Mutating an antibody Fv against a Planctomycetota protein

The target was a cyclic nucleotide-binding domain-containing protein from Planctomycetota.

Target sequence: MTSFEHSSPDPVDLPDCRLYVPEPTGWKAQILTSGEKVYCFAKNPGEDYYHLILDGEVFMQKGNEIFCLRCALRQNILTRDRLFWQHRVKKN

Starting Fv, numbered sequentially along each chain: VH: QVQLQQSAAELARPGASVKMSCKASGYDFRFFEMHWIKQRPGQGLEWIGYILPVDDDTEYNQKFRDKTTLTADKSSSTAYMQLSSLTSEDSAVYYCARTEQGNNGNFYWGQGTLVTVSA VL: QAVVTQESALTTSPGETVTLTCRSSTGAVTTSNAANWVQEKPDHLFTGLIGGTSSRTPGVPARFSGSLIGDKAALTITGAQTEDEAIYFCALRYDSHRVFGGGTKLTVL

The predicted pose of the binder on its target:
Amino acid sequence: MTSFEHSSPDPVDLPDCRLYVPEPTGWKAQILTSGEKVYCFAKNPGEDYYHLILDGEVFMQKGNEIFCLRCALRQNILTRDRLFWQHRVKKN
Amino acid sequence: QVQLQQSAAELARPGASVKMSCKASGYDFRFFEMHWIKQRPGQGLEWIGYILPVDDDTEYNQKFRDKTTLTADKSSSTAYMQLSSLTSEDSAVYYCARTEQGNNGNFYWGQGTLVTVSA
Amino acid sequence: QAVVTQESALTTSPGETVTLTCRSSTGAVTTSNAANWVQEKPDHLFTGLIGGTSSRTPGVPARFSGSLIGDKAALTITGAQTEDEAIYFCALRYDSHRVFGGGTKLTVL
Repeated sequence: MTSFEHSSPDPVDLPDCRLYVPEPTGWKAQILTSGEKVYCFAKNPGEDYYHLILDGEVFMQKGNEIFCLRCALRQNILTRDRLFWQHRVKKN
Repeated sequence: QVQLQQSAAELARPGASVKMSCKASGYDFRFFEMHWIKQRPGQGLEWIGYILPVDDDTEYNQKFRDKTTLTADKSSSTAYMQLSSLTSEDSAVYYCARTEQGNNGNFYWGQGTLVTVSA
Repeated sequence: QAVVTQESALTTSPGETVTLTCRSSTGAVTTSNAANWVQEKPDHLFTGLIGGTSSRTPGVPARFSGSLIGDKAALTITGAQTEDEAIYFCALRYDSHRVFGGGTKLTVL
């Protein structure tokens, strides 16, 4: 942990967890609340099986396709690139 | 378009077994539960169980655990239910029904398979 | 074993609002029970209407809505139509299992 003595509007010791959807049409971010067993539609690298999305887990859905956040990031469904927000004002 | 096409009616004798099918189209068969429901004449609906094809996970209503076997063939997008040791109490219409998606729990229903057990 | 109870029959008129209910023997119905509503029309024609308590299946008319009212799940038909005459089943989830109610025969006169 790096210690620095700067004043900040946000806590400087928290990771930045903001996520953006570059191509938002049709995508929804949801929390699994059904209690049903739900699988991510992608495998993690090196795994020979599909992995579960757990109750309370945030996931991405487009139509019938469901992805956990990690697989969504890997497939560029999500990004951490903050520059994405700049485009919404300029498209007018 | 989600479609569930069930196999033709079955006529069987007591003590025999029958195996019926439910062929799915219009979605990724692997990732959604396929449920089976029984309807006897003049009676309501009874939930039998489900299979989740991606991992072959099954759950059964305890009443049907020794009566039924649920399987799935991912390559043909087809779910199967086998009924064993048939009695007259097994005469019914049997439905497959798939969950809609994610949190919603909606079902799409097949057209049903009539099973008639007579001596 | 949980028992799910519905009204056996209800009568309404075209244009009226009618509410069908679904009670659990185990206590208040919550979103964890993922209430499901299914319409049966003649010759065993089943159409899913509502899942997850309130989510309408795509293609189902907007006059059908699902909710929790008091301790029960509810299906409300706002502006009933003659074609809504049918038997309506609810199903409640308990862990990984489902239990159907006995069904409500809705008559529209």

All structures and binding outcomes here were predicted by computer, not measured.

1. Heavy-chain E33D+D57I was predicted to weaken binding to the target. In the starting design, the first incumbent, CDR-H1 E33 sat near the like-charged target E36, and CDR-H2 D57 formed a salt bridge with target K37. The mutations kept the unfavorable charge and removed the favorable one, a plausible explanation, although the mutant could not be placed reliably.

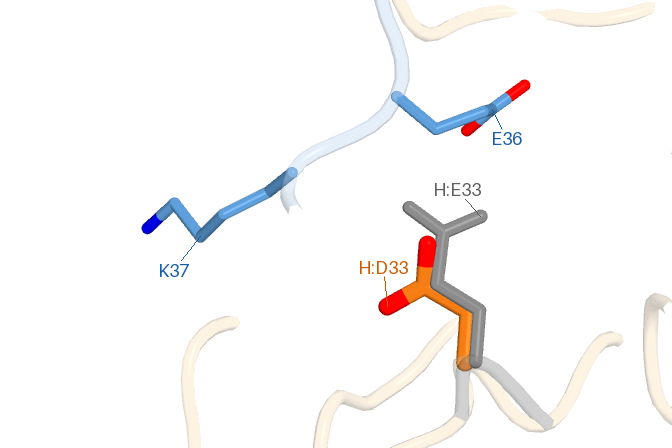
Heavy-chain E33D overlaid on the incumbent's pose near target E36 and K37, with the old side chain gray, the new orange and target residues blue. Throughout, dashed lines are the polar contacts of just the one model drawn; the description keeps to bonds found in a majority of the models.

2. Next came heavy-chain G26K+D55T, and predicted affinity worsened. CDR-H1 G26 had only grazed target N64, whereas CDR-H2 D55 had paired with target K37 and hydrogen-bonded to target Y39. With two changes and an uncertain binding mode, neither could be blamed.

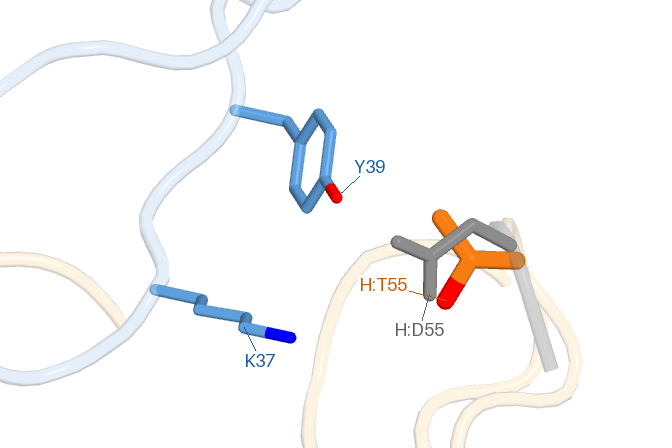
Heavy-chain D55T with target K37 and Y39.

3. For heavy-chain F31L+L52D, computed binding was lower. CDR-H1 F31 had nestled against target Y39, F41 and Y50, and CDR-H2 L52 against target K37 and Y39. No dependable complex emerged, but losing an aromatic ring and putting charge at a nonpolar contact could each have hurt.

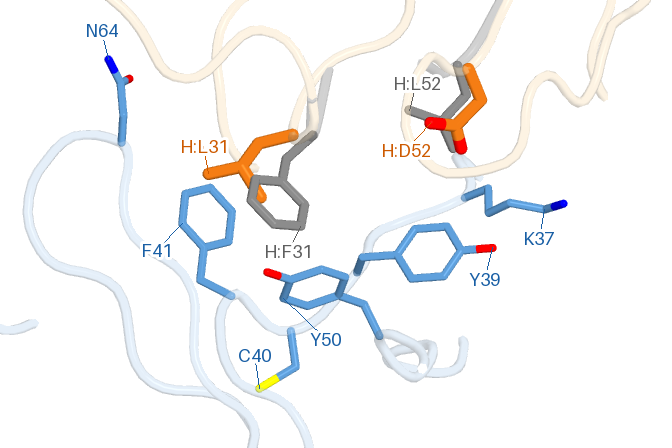
Heavy-chain F31L+L52D overlaid on the incumbent's pose, with target residues including K37, Y39, F41 and Y50.

4. The heavy-chain F31L + light-chain R98G mutant was dropped, being predicted to bind worse. Besides the ring at 31, it gave up the salt bridge from CDR-L3 R98 to target E36. Its placement was uncertain, and the two losses could not be separated.

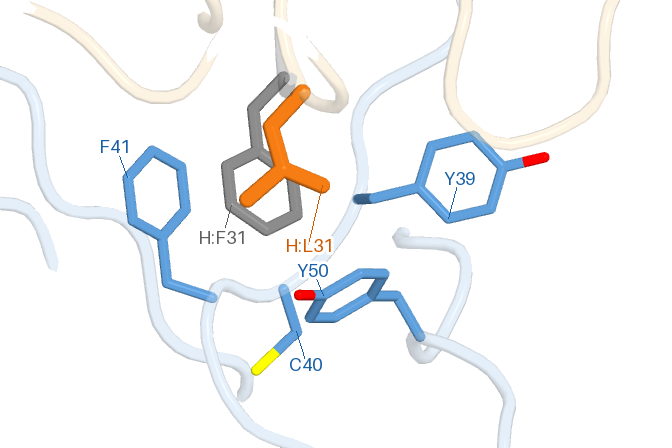
Heavy-chain F31L with target Y39, C40, F41 and Y50.

5. Heavy-chain G26N left predicted binding about as it was. The glycine had scarcely reached target N64, and asparagine made no lasting contact, suggesting a peripheral position. The incumbent stayed.

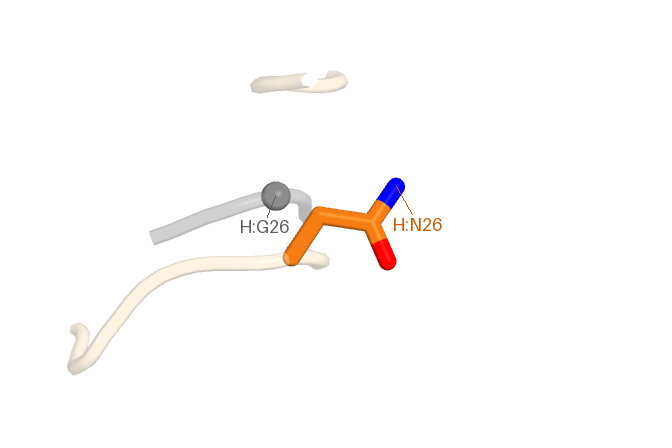
Heavy-chain G26N, with no target residue near enough to draw.

6. With heavy-chain G26P+F31V, modelled affinity fell. Valine probably could not cover the target's aromatic patch as phenylalanine had, while proline may have strained CDR-H1. No trustworthy structure was available to decide between these explanations.

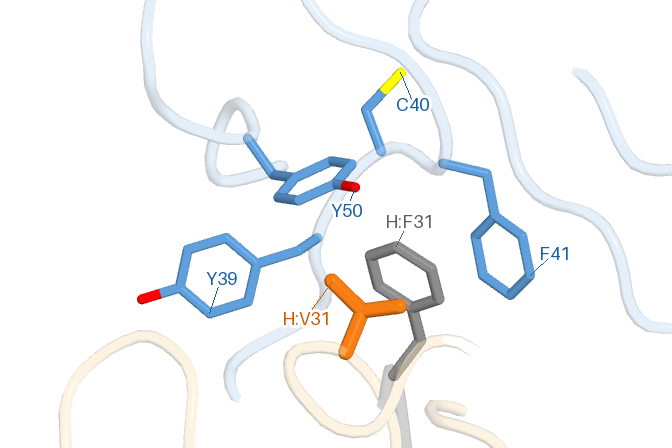
Heavy-chain F31V with target Y39, C40, F41 and Y50.

7. For heavy-chain Y27R + light-chain R93T, computed binding was steady. In CDR-L3, R93 had formed a salt bridge with target E36 and hydrogen bonds to the backbone of target S34 and G35; threonine kept none. In CDR-H1, position 27 went from brushing target N64 to a salt bridge with target E65. Gain and loss may have cancelled, and neither mutation was kept.

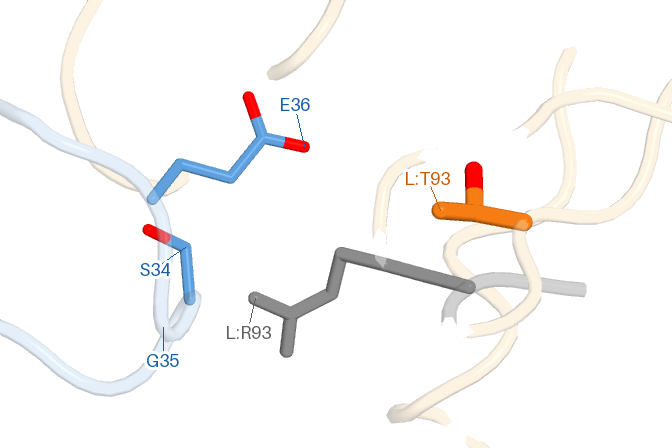
Light-chain R93T with target S34, G35 and E36.

8. The heavy-chain F31M+D57K mutant was predicted to bind worse and could not be positioned reliably. Methionine replaced a flat ring with a flexible chain, and lysine put positive charge where an acid had paired with target K37. Either could have been costly.

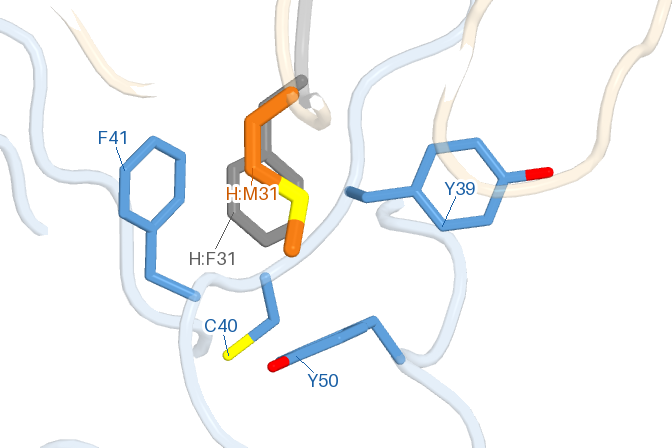
Heavy-chain F31M with target Y39, C40, F41 and Y50.

9. Heavy-chain E33Y+E100Q strengthened predicted binding and became the incumbent. Y33 lay against target E36, where glutamate had brought a like charge, and hydrogen-bonded to the backbone of target K37. In CDR-H3, position 100 progressed from grazing target N64 to packing against it. Relief of repulsion was a likely contributor, but the mutations shared the credit.

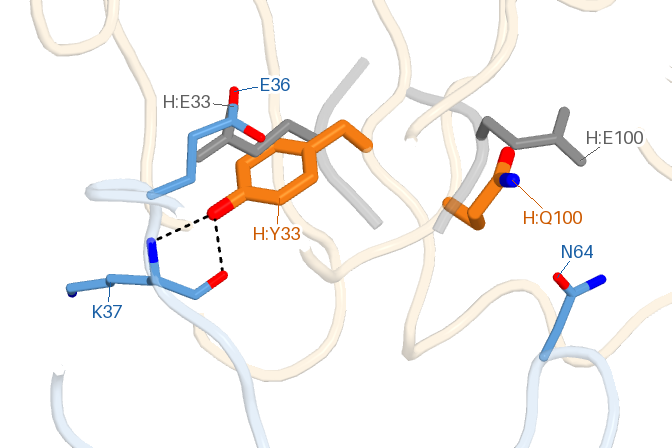
Heavy-chain E33Y+E100Q with target E36, K37 and N64.

10. After heavy-chain F32Y, expected affinity was maintained. This CDR-H1 ring still rested on target N64 and added a hydrogen bond to it, while heavy-chain Q101 lost its packing against target Y39. The extra bond brought no net gain, so F32 stayed.

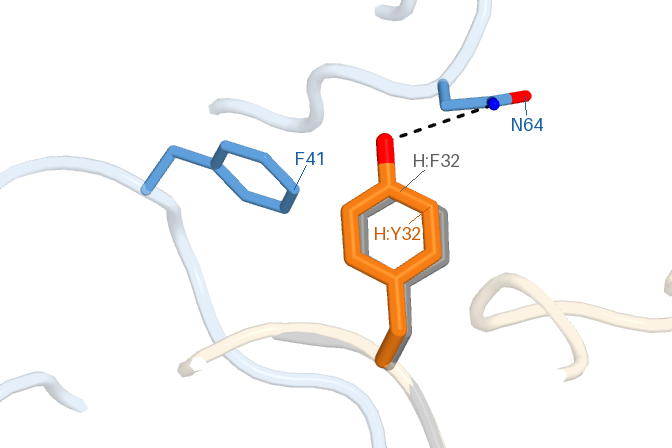
Heavy-chain F32Y with target F41 and N64.

11. For heavy-chain Q101M, computed binding was higher. In CDR-H3, glutamine had touched target V38 and Y39 and hydrogen-bonded to the latter's backbone. Methionine gave up that bond, kept both neighbors and reached target I66, while heavy-chain F32 regained packing against target F41. This hydrophobic surface apparently preferred a nonpolar partner, and M101 joined the incumbent.

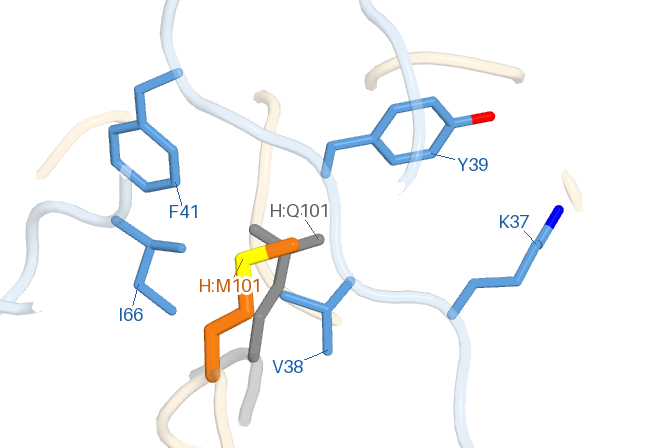
Heavy-chain Q101M with target K37, V38, Y39, F41 and I66.

12. The heavy-chain Y33D mutant was predicted to bind far worse, with no credible placement. It removed the ring that had lain against target E36 and restored negative charge there. As a single mutation, it supported the inference that an acid suited this position poorly.

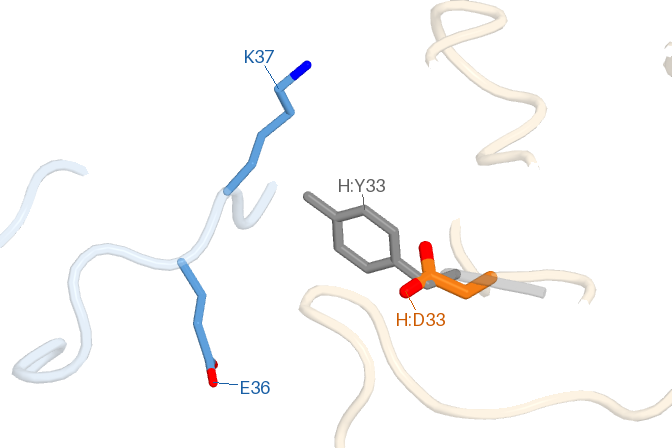
Heavy-chain Y33D with target E36 and K37.

13. Heavy-chain F32N+G102S weakened predicted binding. F32 had contacted target F41 and N64, but asparagine held neither. CDR-H3 G102 had skimmed target L32, S34, V38, F59, Q61 and I66; serine lost the light contacts with L32, F59 and I66, and heavy-chain M101 also left target I66. The missing ring, crowding by serine, or both may have been responsible.

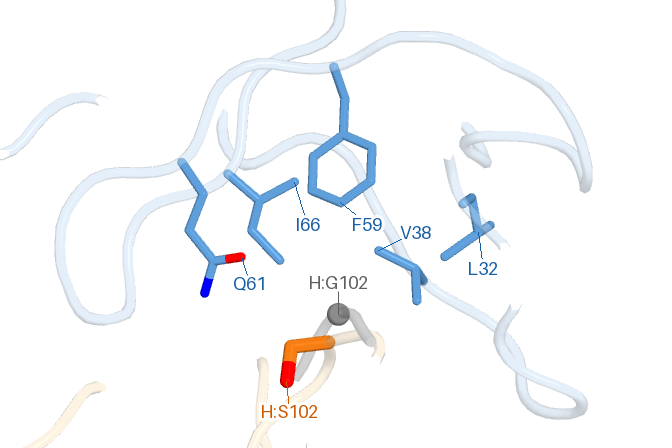
Heavy-chain G102S with target L32, V38, F59, Q61 and I66.

14. With heavy-chain F31D, modelled affinity worsened sharply, and no reliable complex was found. Position 31 had now changed alone. Aspartate is costly to strip of water and probably could not replace a ring against target Y39, F41 and Y50.

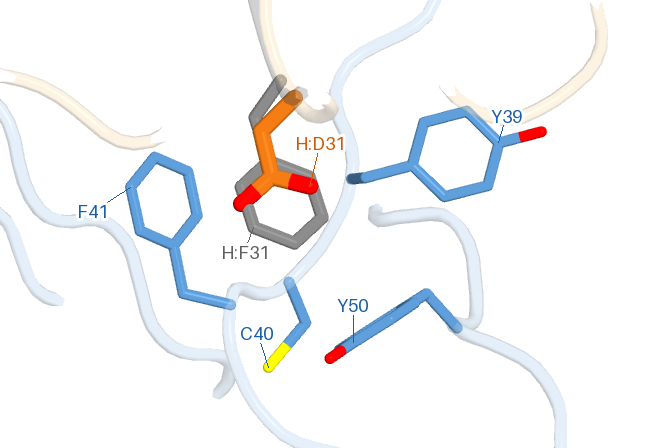
Heavy-chain F31D overlaid on the incumbent's pose, with target Y39, C40, F41 and Y50.

15. For heavy-chain Y33F+D55G, computed binding was higher, and both mutations were carried forward. F33 stayed against target E36 without tyrosine's backbone hydrogen bond. G55 surrendered the salt bridge to target K37 and the hydrogen bond to target Y39. However, heavy-chain D57 now hydrogen-bonded to target Y39, and heavy-chain Y50 to target E36. CDR-H2 may have settled into a better fit, though neither mutation was tested alone.

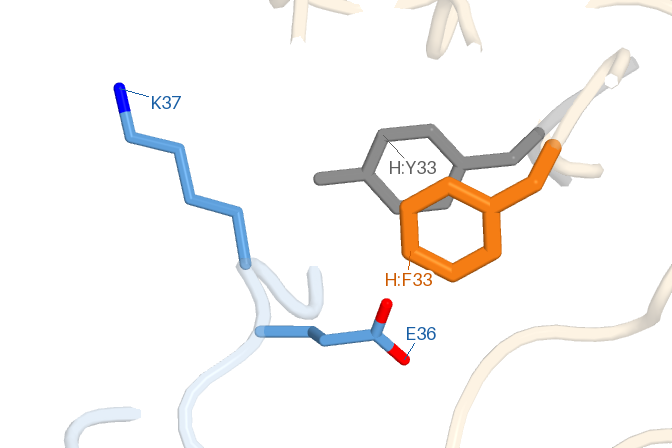
Heavy-chain Y33F with target E36 and K37.

16. The heavy-chain Y50H+D57E mutant was predicted to bind far worse. Histidine hardly reached target E36, losing tyrosine's packing and hydrogen bond. Glutamate kept the hydrogen bond to target Y39 but lost the salt bridge to target K37 despite retaining the charge. Side-chain length may have mattered at either position.

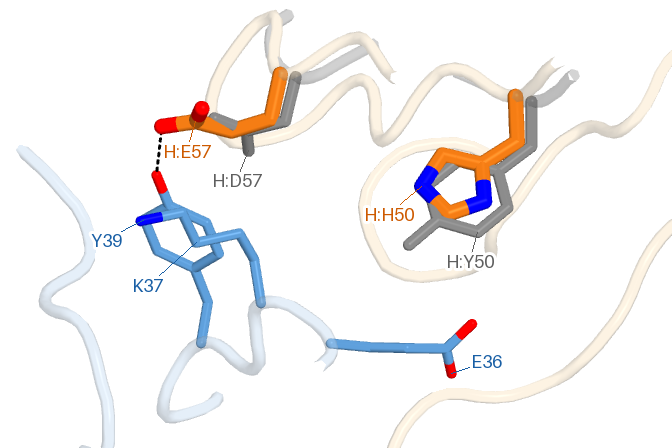
Heavy-chain Y50H+D57E with target E36, K37 and Y39.

17. Heavy-chain N103L weakened predicted binding. This CDR-H3 asparagine had hydrogen-bonded to target Q30 and T33 and to the backbone of target I31, T33 and S34. Leucine instead leaned on target Q30 and bonded through its own backbone to target Q61, while heavy-chain Y50 lost target E36. Nonpolar packing seemed a poor substitute for the amide's network.

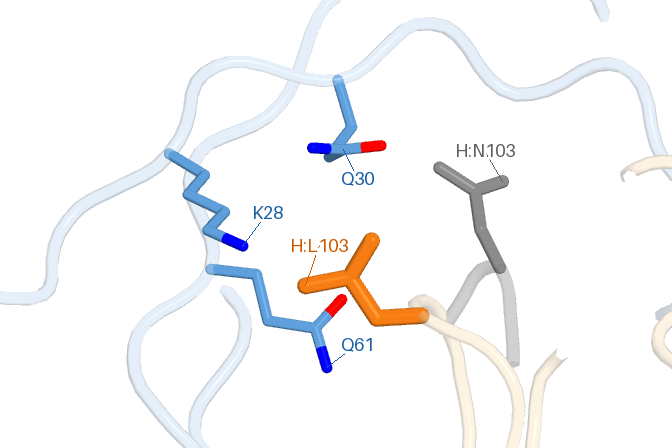
Heavy-chain N103L, with the incumbent overlaid on the mutant's pose, near target K28, Q30 and Q61.

18. After heavy-chain D57R, expected affinity fell steeply. Arginine still hydrogen-bonded to target Y39, but the salt bridge to target K37 disappeared, as did contacts from heavy-chain L52 to target K37 and heavy-chain Y50 to target E36. A long, positive side chain beside that lysine probably unsettled CDR-H2.

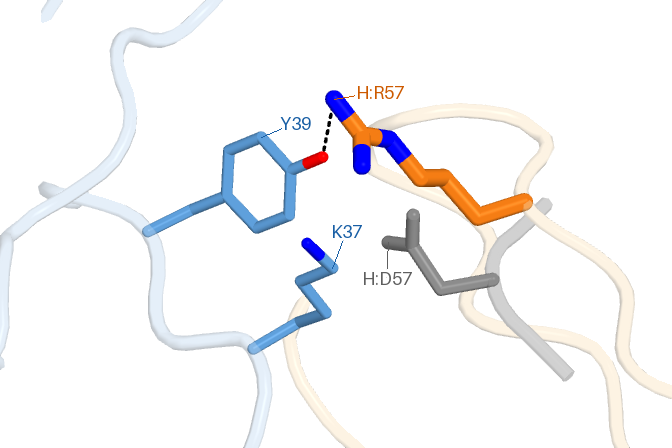
Heavy-chain D57R with target K37 and Y39.

The best design was mutant 15, carrying heavy-chain E33F+D55G+E100Q+Q101M relative to the start. It was predicted to bind far better than the starting Fv, with a confidently modelled interface.

Final sequence: VH: QVQLQQSAAELARPGASVKMSCKASGYDFRFFFMHWIKQRPGQGLEWIGYILPVGDDTEYNQKFRDKTTLTADKSSSTAYMQLSSLTSEDSAVYYCARTQMGNNGNFYWGQGTLVTVSA VL: QAVVTQESALTTSPGETVTLTCRSSTGAVTTSNAANWVQEKPDHLFTGLIGGTSSRTPGVPARFSGSLIGDKAALTITGAQTEDEAIYFCALRYDSHRVFGGGTKLTVL

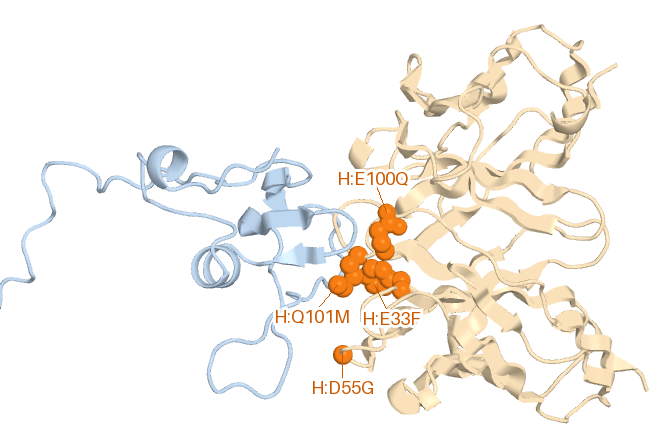
The final complex, with the target pale blue, the binder pale orange and side chains that differ from the start as orange spheres.

Overall, the predictions favored hydrophobic contact with target V38, Y39, F41 and Y50, supplied by heavy-chain F31, L52, V54 and M101. They favored a neutral aromatic at heavy-chain 32 against target N64, and another at 33 against target E36. That glutamate also took a hydrogen bond from heavy-chain Y50 and salt bridges from light-chain R93 and R98, although R93 was replaceable in one double mutant. Target K37 appeared best served by a short acid at heavy-chain 57, while the acid at 55 was dispensable alongside F33. The target stretch from Q30 to S34 suited the hydrogen-bonding amide of heavy-chain N103.

The predictions argued against acids at heavy-chain 31 or 33, positive charge at 57 and leucine at 103. Every mutant that replaced heavy-chain F31 or D57 fared worse, although most carried a second mutation.